How can a small protein grip a surface that mixes oily side chains, charged groups and stretches of backbone? Burying nonpolar surface pays only if the shapes fit, and polar groups taken out of water need new partners. That is the problem an 88-residue minibinder faces on the UPF0251 protein ENM09_05515. All structures and outcomes here come from a structural model, so they are plausible predictions that no experiment has checked.

Target: MPRPRICRRVGFRPNVTYFKPAGMRIIDLDESILTVDEFEAVRLKDLLGLEQEECAKKMNISQPTFHRLIISARKKIADAIINGKAIKIEGGNFRFRR

Starting binder: GLPYPYRKRTEEVDADELRRRPGKSPLEAFAALALQAIEGLGGKATVTIENRPNEDAESPDDEYPYEAAATIYLEDGRVFEVIQPLPQ

Predicted complex (target, then binder):
């Protein structure tokens, strides 16, 4: 079966976004990776203020799965802030879904 | 206008207001999200948006010679950045 990888063009890489302490280069920081799903969970629950059930529906996942995502995401963000890490976010699209 | 690799805009916002009402740029929206997820960070914040030379680029020939940056200045003196490398 051929692989469905059309976005792997020569000279192109996925958008990557970092959140980090200022004045430090990314190469000099420990890194914590926030997945697309973790980012979306925080966006829906903490930024938009939606209730967990609605968040899980919008993401097409179970409520227990959503709960694990949001707990994981919050831990990673808190760890990065407290310990001076860079948060690497996979995917760079900041346009939020409706 | 400013030279191409440098465009700077600065806005003072309350950190709680930024959390509730992120700006229109993708970087401001992500900065608001990051602040939203950090309990206990309050007070006013100043957010500066700019395109600048990529701090992690090793040479001018890097694939991502510039970056979009949102710099967040907190009242307690801490400074954070949201960075998105820009392709040539």
């Amino acid at each position: 079966m051929p692989r469905p990888r059309i976005c792997r063009r020569v000279g192109f890489r996925p958008n990557v976004t970092y959140f980090k302490p200022a004045g430090m280069r990314i190469i000099d920081l420990d890194e914590s990776i926030l997945t697309v799903d973790e980012f979306e969970a925080v966006r829906l629950k903490d930024l938009l203020g939606l209730e967990q059930e609605e968040c899980a529906k919008k993401m097409n996942i179970s409520q227990p799965t959503f709960h694990r995502l949001i707990i994981s995401a919050r831990k990673k963000i808190a760890d990065a802030i407290i310990n001076g890490k860079a948060i690497k976010i996979e995917g760079g699209n900041f346009r939020f879904r409706r | 206008g400013l030279p191409y690799p440098y465009r700077k805009r600065t806005e003072e916002v309350d950190a709680d207001e930024l959390r509730r009402r992120p700006g229109k740029s993708p970087l401001e929206a992500f900065a608001a999200l990051a602040l939203q997820a950090i309990e206990g960070l309050g007070g006013k914040a100043t957010v500066t948006i700019e395109n600048r030379p990529n701090e992690d680029a090793e040479s001018p020939d890097d694939e991502y010679p510039y970056e979009a940056a949102a710099t967040i200045y907190l009242e307690d003196g801490r400074v954070f950045e949201v960075i998105q490398p820009l392709p040539q």

Each round mutates the best binder so far, called the incumbent, and is judged against it.

What happens when the binder takes L33F in its second helix, along with F80M and P85I in its third strand?

Prediction: The trio is damaging, and the model can no longer place the binder reliably. Binder L33 had rested against target F39, V42, R43 and L47, and F80 against target F19, K20 and I81, while P85 only grazed the surface. Crowding at 33 or losing the ring at 80 could be responsible, but the effects cannot be separated.

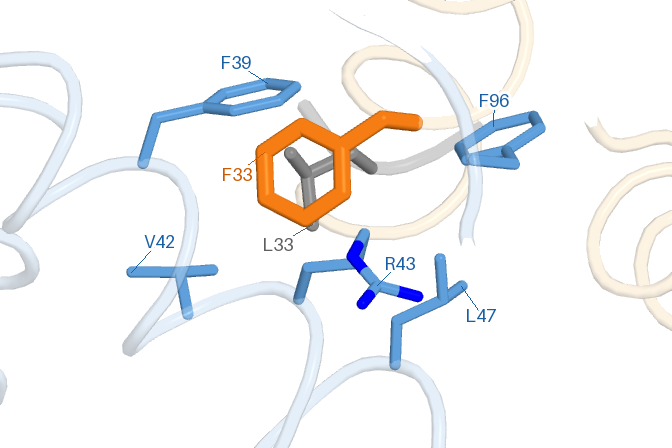
L33F near target F39, V42, R43 and L47, with the old side chain gray, the new one orange and target residues blue. Throughout, dashed lines are the polar contacts of just the one model drawn; a bond that most other predictions lack is treated as absent in the text.

How do V79W, E81D and Q84N, all in the third strand, fare?

Prediction: Together they are damaging and leave the binding arrangement uncertain. In the incumbent, binder V79 and E81 form backbone hydrogen bonds with target A22 and K20, and E81 adds a salt bridge to K20. Q84 is marginal. A shorter acid might miss the lysine, or tryptophan might disturb the strand pairing.

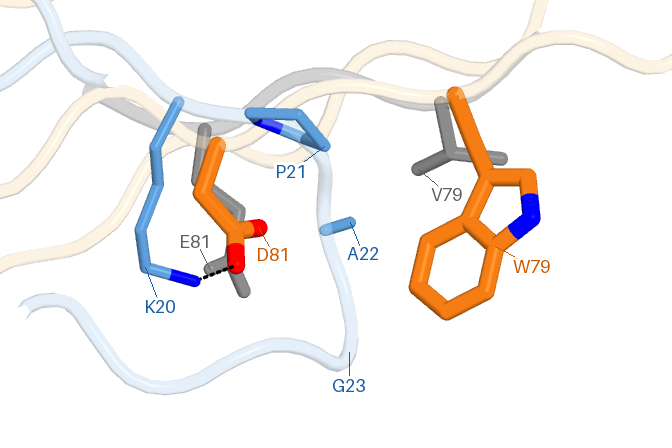
E81D and V79W beside target K20, P21, A22 and G23.

What about F30Y in the second helix, with E81P and I83L in the strand?

Prediction: This combination is damaging, with no dependable placement. Tyrosine brings a hydroxyl to where binder F30 lies among target F19, F39 and I89. Proline lacks both the amide hydrogen used in strand pairing and the charge that met target K20. Binder I83 had paired with the backbone of target Y18. No single mutation can be blamed.

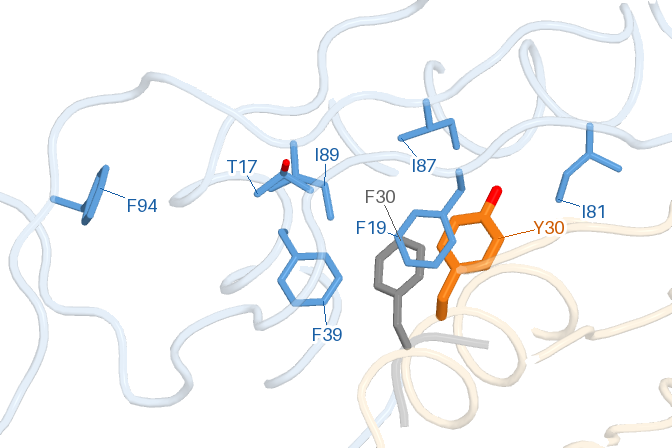
F30Y among target F19, F39, I87 and I89.

What does A37K do in the second helix?

Prediction: It is damaging, and the model finds no convincing complex. Binder A37 sits against target I77, where a long, charged lysine probably finds neither room nor a partner. The starting binder remains the incumbent.

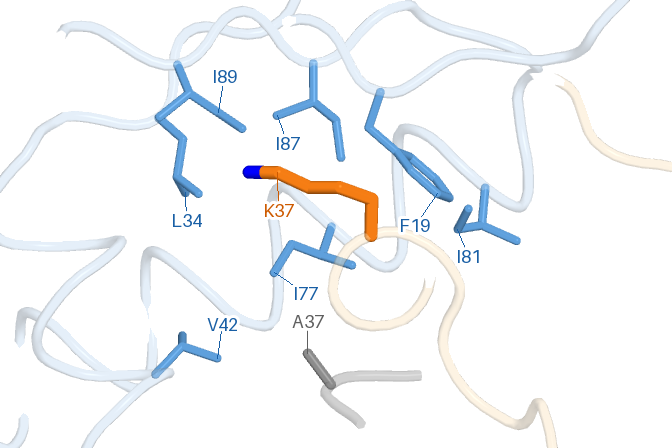
A37K, overlaid on the earlier design's pose, near target F19, V42 and I77.

How does the helix respond to L33V alone?

Prediction: The mutation is advantageous and gives a new incumbent. Valine touches the same target residues as leucine: F39, V42, R43 and L47. Elsewhere, binder L41 now meets target I81 and binder R78 bonds to that residue's backbone, while binder Q36 and Y64 lose hydrogen bonds to the backbones of target D46 and R13. The smaller side chain may let the helix settle differently.

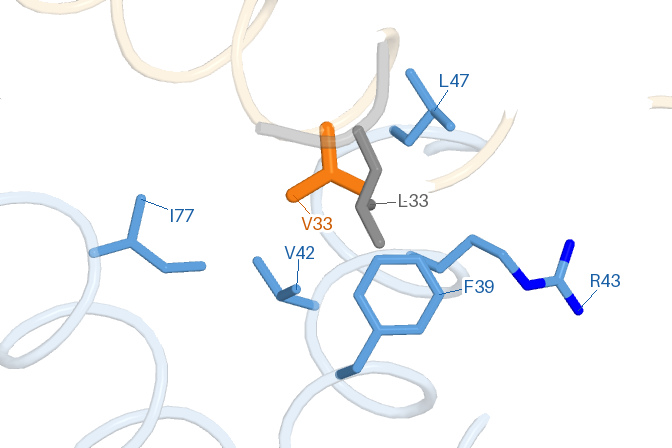
L33V beside target F39, V42, R43 and L47.

What follows from I38N, farther along that helix?

Prediction: Asparagine is damaging here. Binder I38 had packed against target I81, which N38 scarcely reaches. The contacts that binder L41 and R78 made with I81 disappear too, as does that of binder V33 with target R43. A polar amide seems a poor cover for this oily spot.

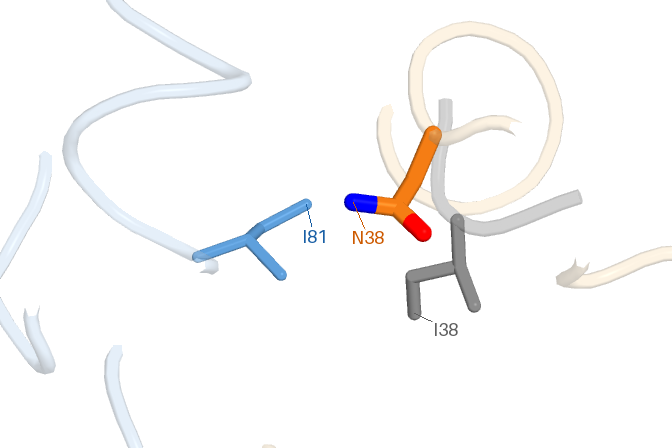
I38N next to target I81.

What is the effect of I83Y in the third strand?

Prediction: It is severely damaging, and the binder has no trustworthy position on the target. Binder I83 had paired with target Y18 through its backbone. Tyrosine could in principle keep that bond, so its bulky ring may be what interferes.

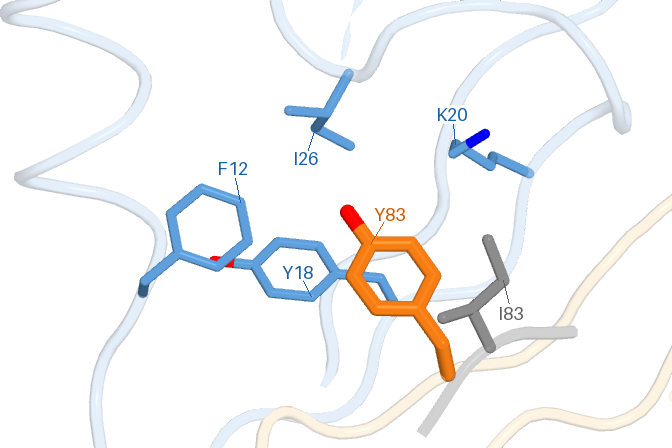
I83Y near target F12, Y18, K20 and I26.

And L41M, in the second helix?

Prediction: Methionine is strongly advantageous, and this variant becomes the incumbent. Binder M41 keeps leucine's contacts with target I81 and I82 and also reaches A78. Binder F30 and I83 now lean on target Y18, and binder Q36 on target L47. A flexible, unbranched side chain plausibly follows this nonpolar surface better.

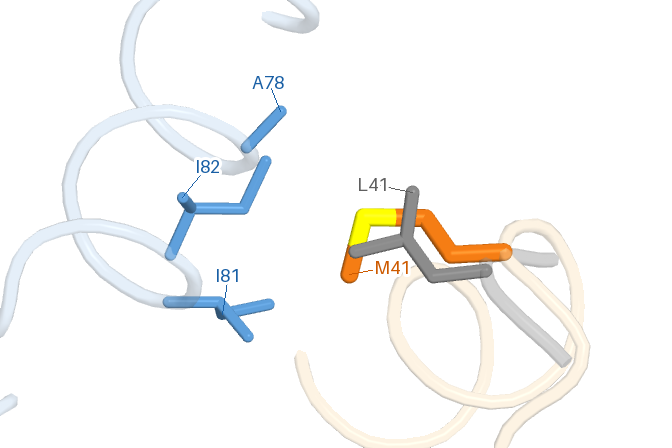
L41M with target A78, I81 and I82.

How does the binder take R19Y in its first helix, plus the loop mutations E58D and Y64H?

Prediction: The set is severely damaging. Binder Y19 keeps arginine's contact with target L47 and adds L48, but D58 and H64 give up their predecessors' contacts with target I6 and P14. The binder shifts, and its D56 gains hydrogen bonds to the backbones of target I26 and I27. Meanwhile binder M41 and R78 leave target I81, and binder F30 leaves target Y18. The new contacts apparently do not compensate.

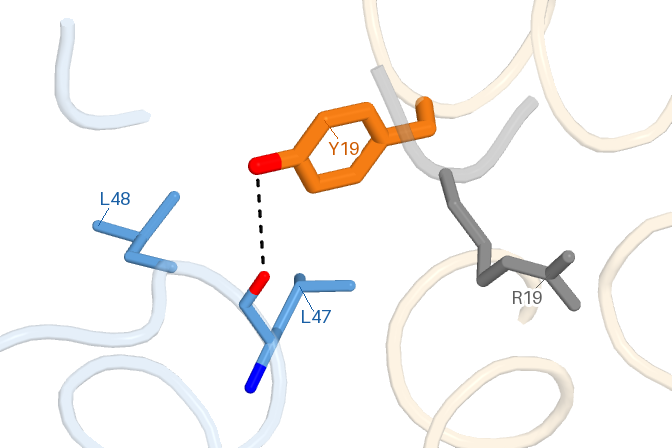
R19Y beside target L47 and L48.

What if V33L is combined with Q84R and P85F in the strand?

Prediction: The result is severely damaging. Binder L33 touches target L47 in place of R43, R84 gains a hydrogen bond to target N15, and F85 reaches target I26 as well as Y18. However, binder F30, Q36 and Y64 lose contact with target Y18, L47 and P14, respectively. The outcome fits the earlier preference for valine at 33, although the strand mutations may share the blame.

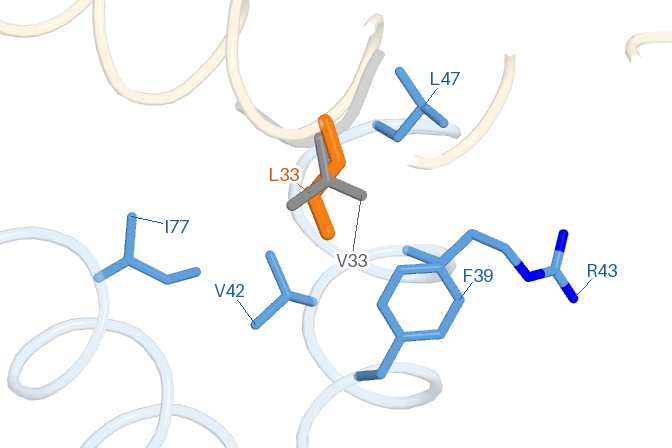
V33L beside target F39, V42, R43 and L47.

What comes of T10R in a loop, A34M in the second helix and I83V in the strand?

Prediction: These are jointly advantageous, and all three pass into the new incumbent. Binder A34 touched only target F19, whereas M34 also reaches I77, I81 and I87. Binder V83 preserves the backbone bond and packing with target Y18, and position 10 makes no lasting contact before or after. Filling nonpolar space at 34 is an appealing explanation, but that mutation is never tested alone.

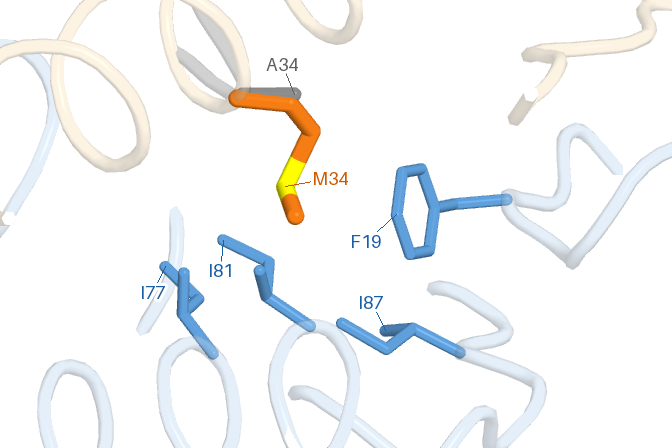
A34M among target F19, I77, I81 and I87.

Does Q84E, in the strand, make a difference?

Prediction: It is tolerated without benefit, so the incumbent stays. Binder Q84 only brushes target N15, V16 and T17, and glutamate brushes N15 and T17. The charge probably remains in water.

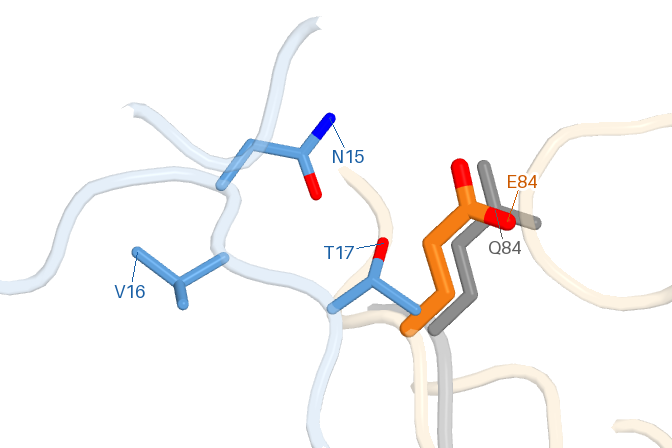
Q84E near target N15, V16 and T17.

How do the loop mutations L2P and P22A fare alongside A29L in the second helix?

Prediction: The group is tolerated, with no clear gain, and is not kept. Binder position 2 stays off the target, and A22 just grazes target L47. Binder L29 retains target F39 but trades F96 for R43, which binder V33 stops touching.

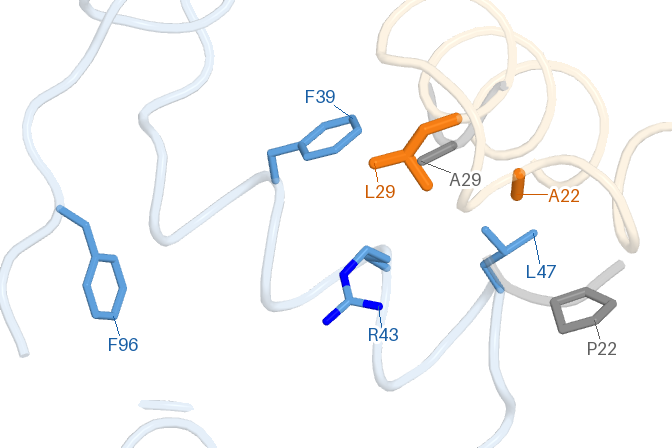
A29L and P22A near target F39, R43, L47 and F96.

What does A29L do by itself?

Prediction: It is neutral, and the incumbent keeps alanine. The same exchange appears: binder L29 takes over target R43 from binder V33 and lets go of target F96. The extra bulk seems to redistribute packing without improving it.

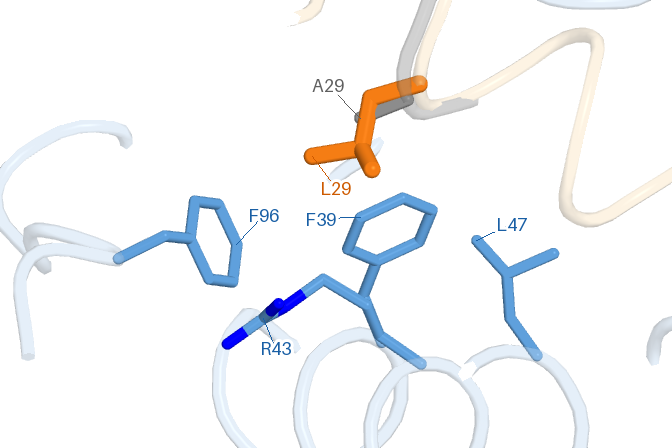
A29L with target F39, R43, L47 and F96.

What about G23P, in the loop before the second helix?

Prediction: Proline is tolerated but brings no advantage and is not adopted. Neither residue steadily touches the target, and any stiffening of the loop has no apparent effect.

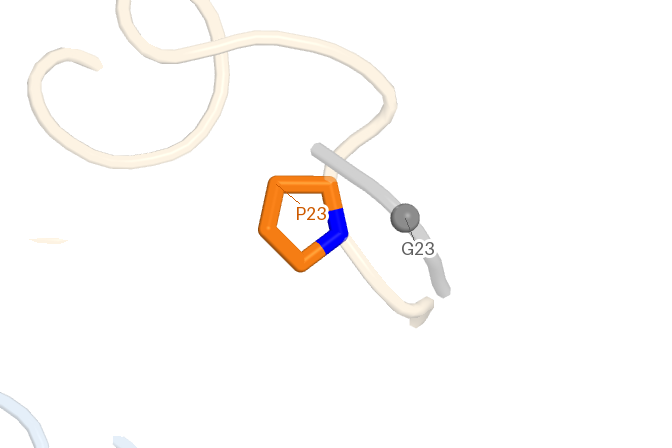
G23P, with the old binder overlaid on the new pose and no target residue close enough to draw.

How does D16E in the first helix compare?

Prediction: This swap is neutral, leaving the incumbent in place. It keeps the negative charge, and neither acid makes lasting contact with the target.

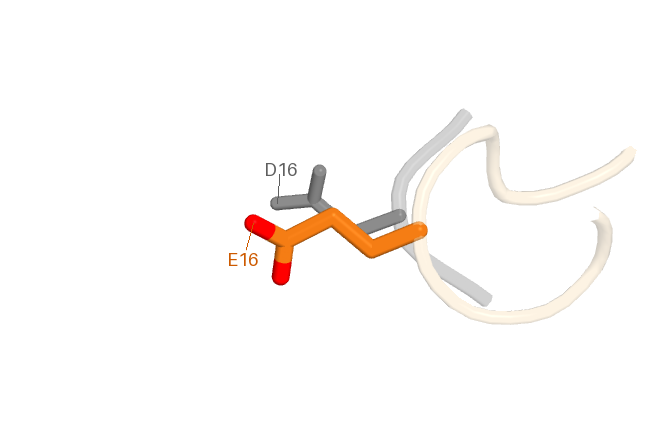
D16E, with no target residue near enough to show.

The best design carries T10R, L33V, A34M, L41M and I83V. It is predicted to be far better than the starting binder, and its interface is modelled with confidence.

Final binder: GLPYPYRKRREEVDADELRRRPGKSPLEAFAAVMLQAIEGMGGKATVTIENRPNEDAESPDDEYPYEAAATIYLEDGRVFEVVQPLPQ

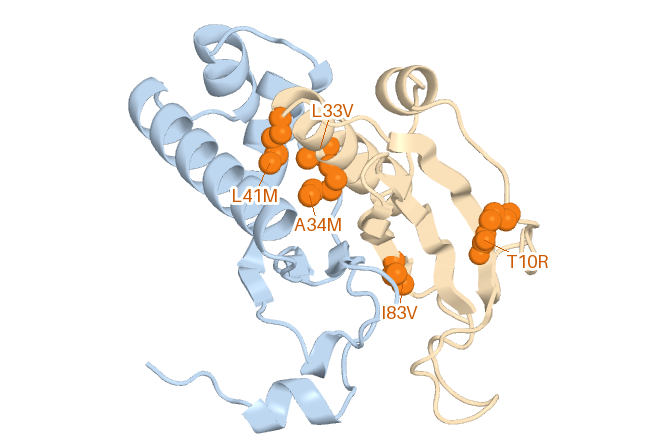
The whole final complex, with the target pale blue, the binder pale orange and side chains that differ from the start as orange spheres.

What, then, does this target want? The predictions favor a nonpolar helix face with side chains sized to each spot. Binder F30 lies among target F19, F39, I87 and I89. Compact valine suits position 33, against target F39, R43 and L47. Methionine suits 41, over target I81 and I82, and probably also 34, near target F19, I77 and I87. Position 37 does better with alanine than lysine, and 38 with isoleucine than asparagine.

Beside that helix, the predictions favor an intact strand, with binder V79, E81 and V83 pairing with the backbones of target A22, K20 and Y18. The best design also keeps the aromatic F80 against target F19 and I81, and the salt bridge from binder E81 to target K20. The mutations tried at binder positions 2, 16, 22, 23 and 29, and glutamate at 84, matter little. The predictions argue against polar or charged groups at 37 and 38 and a bulky ring at 83. Less certainly, they argue against enlarging 33 or disturbing the strand at 79 to 81.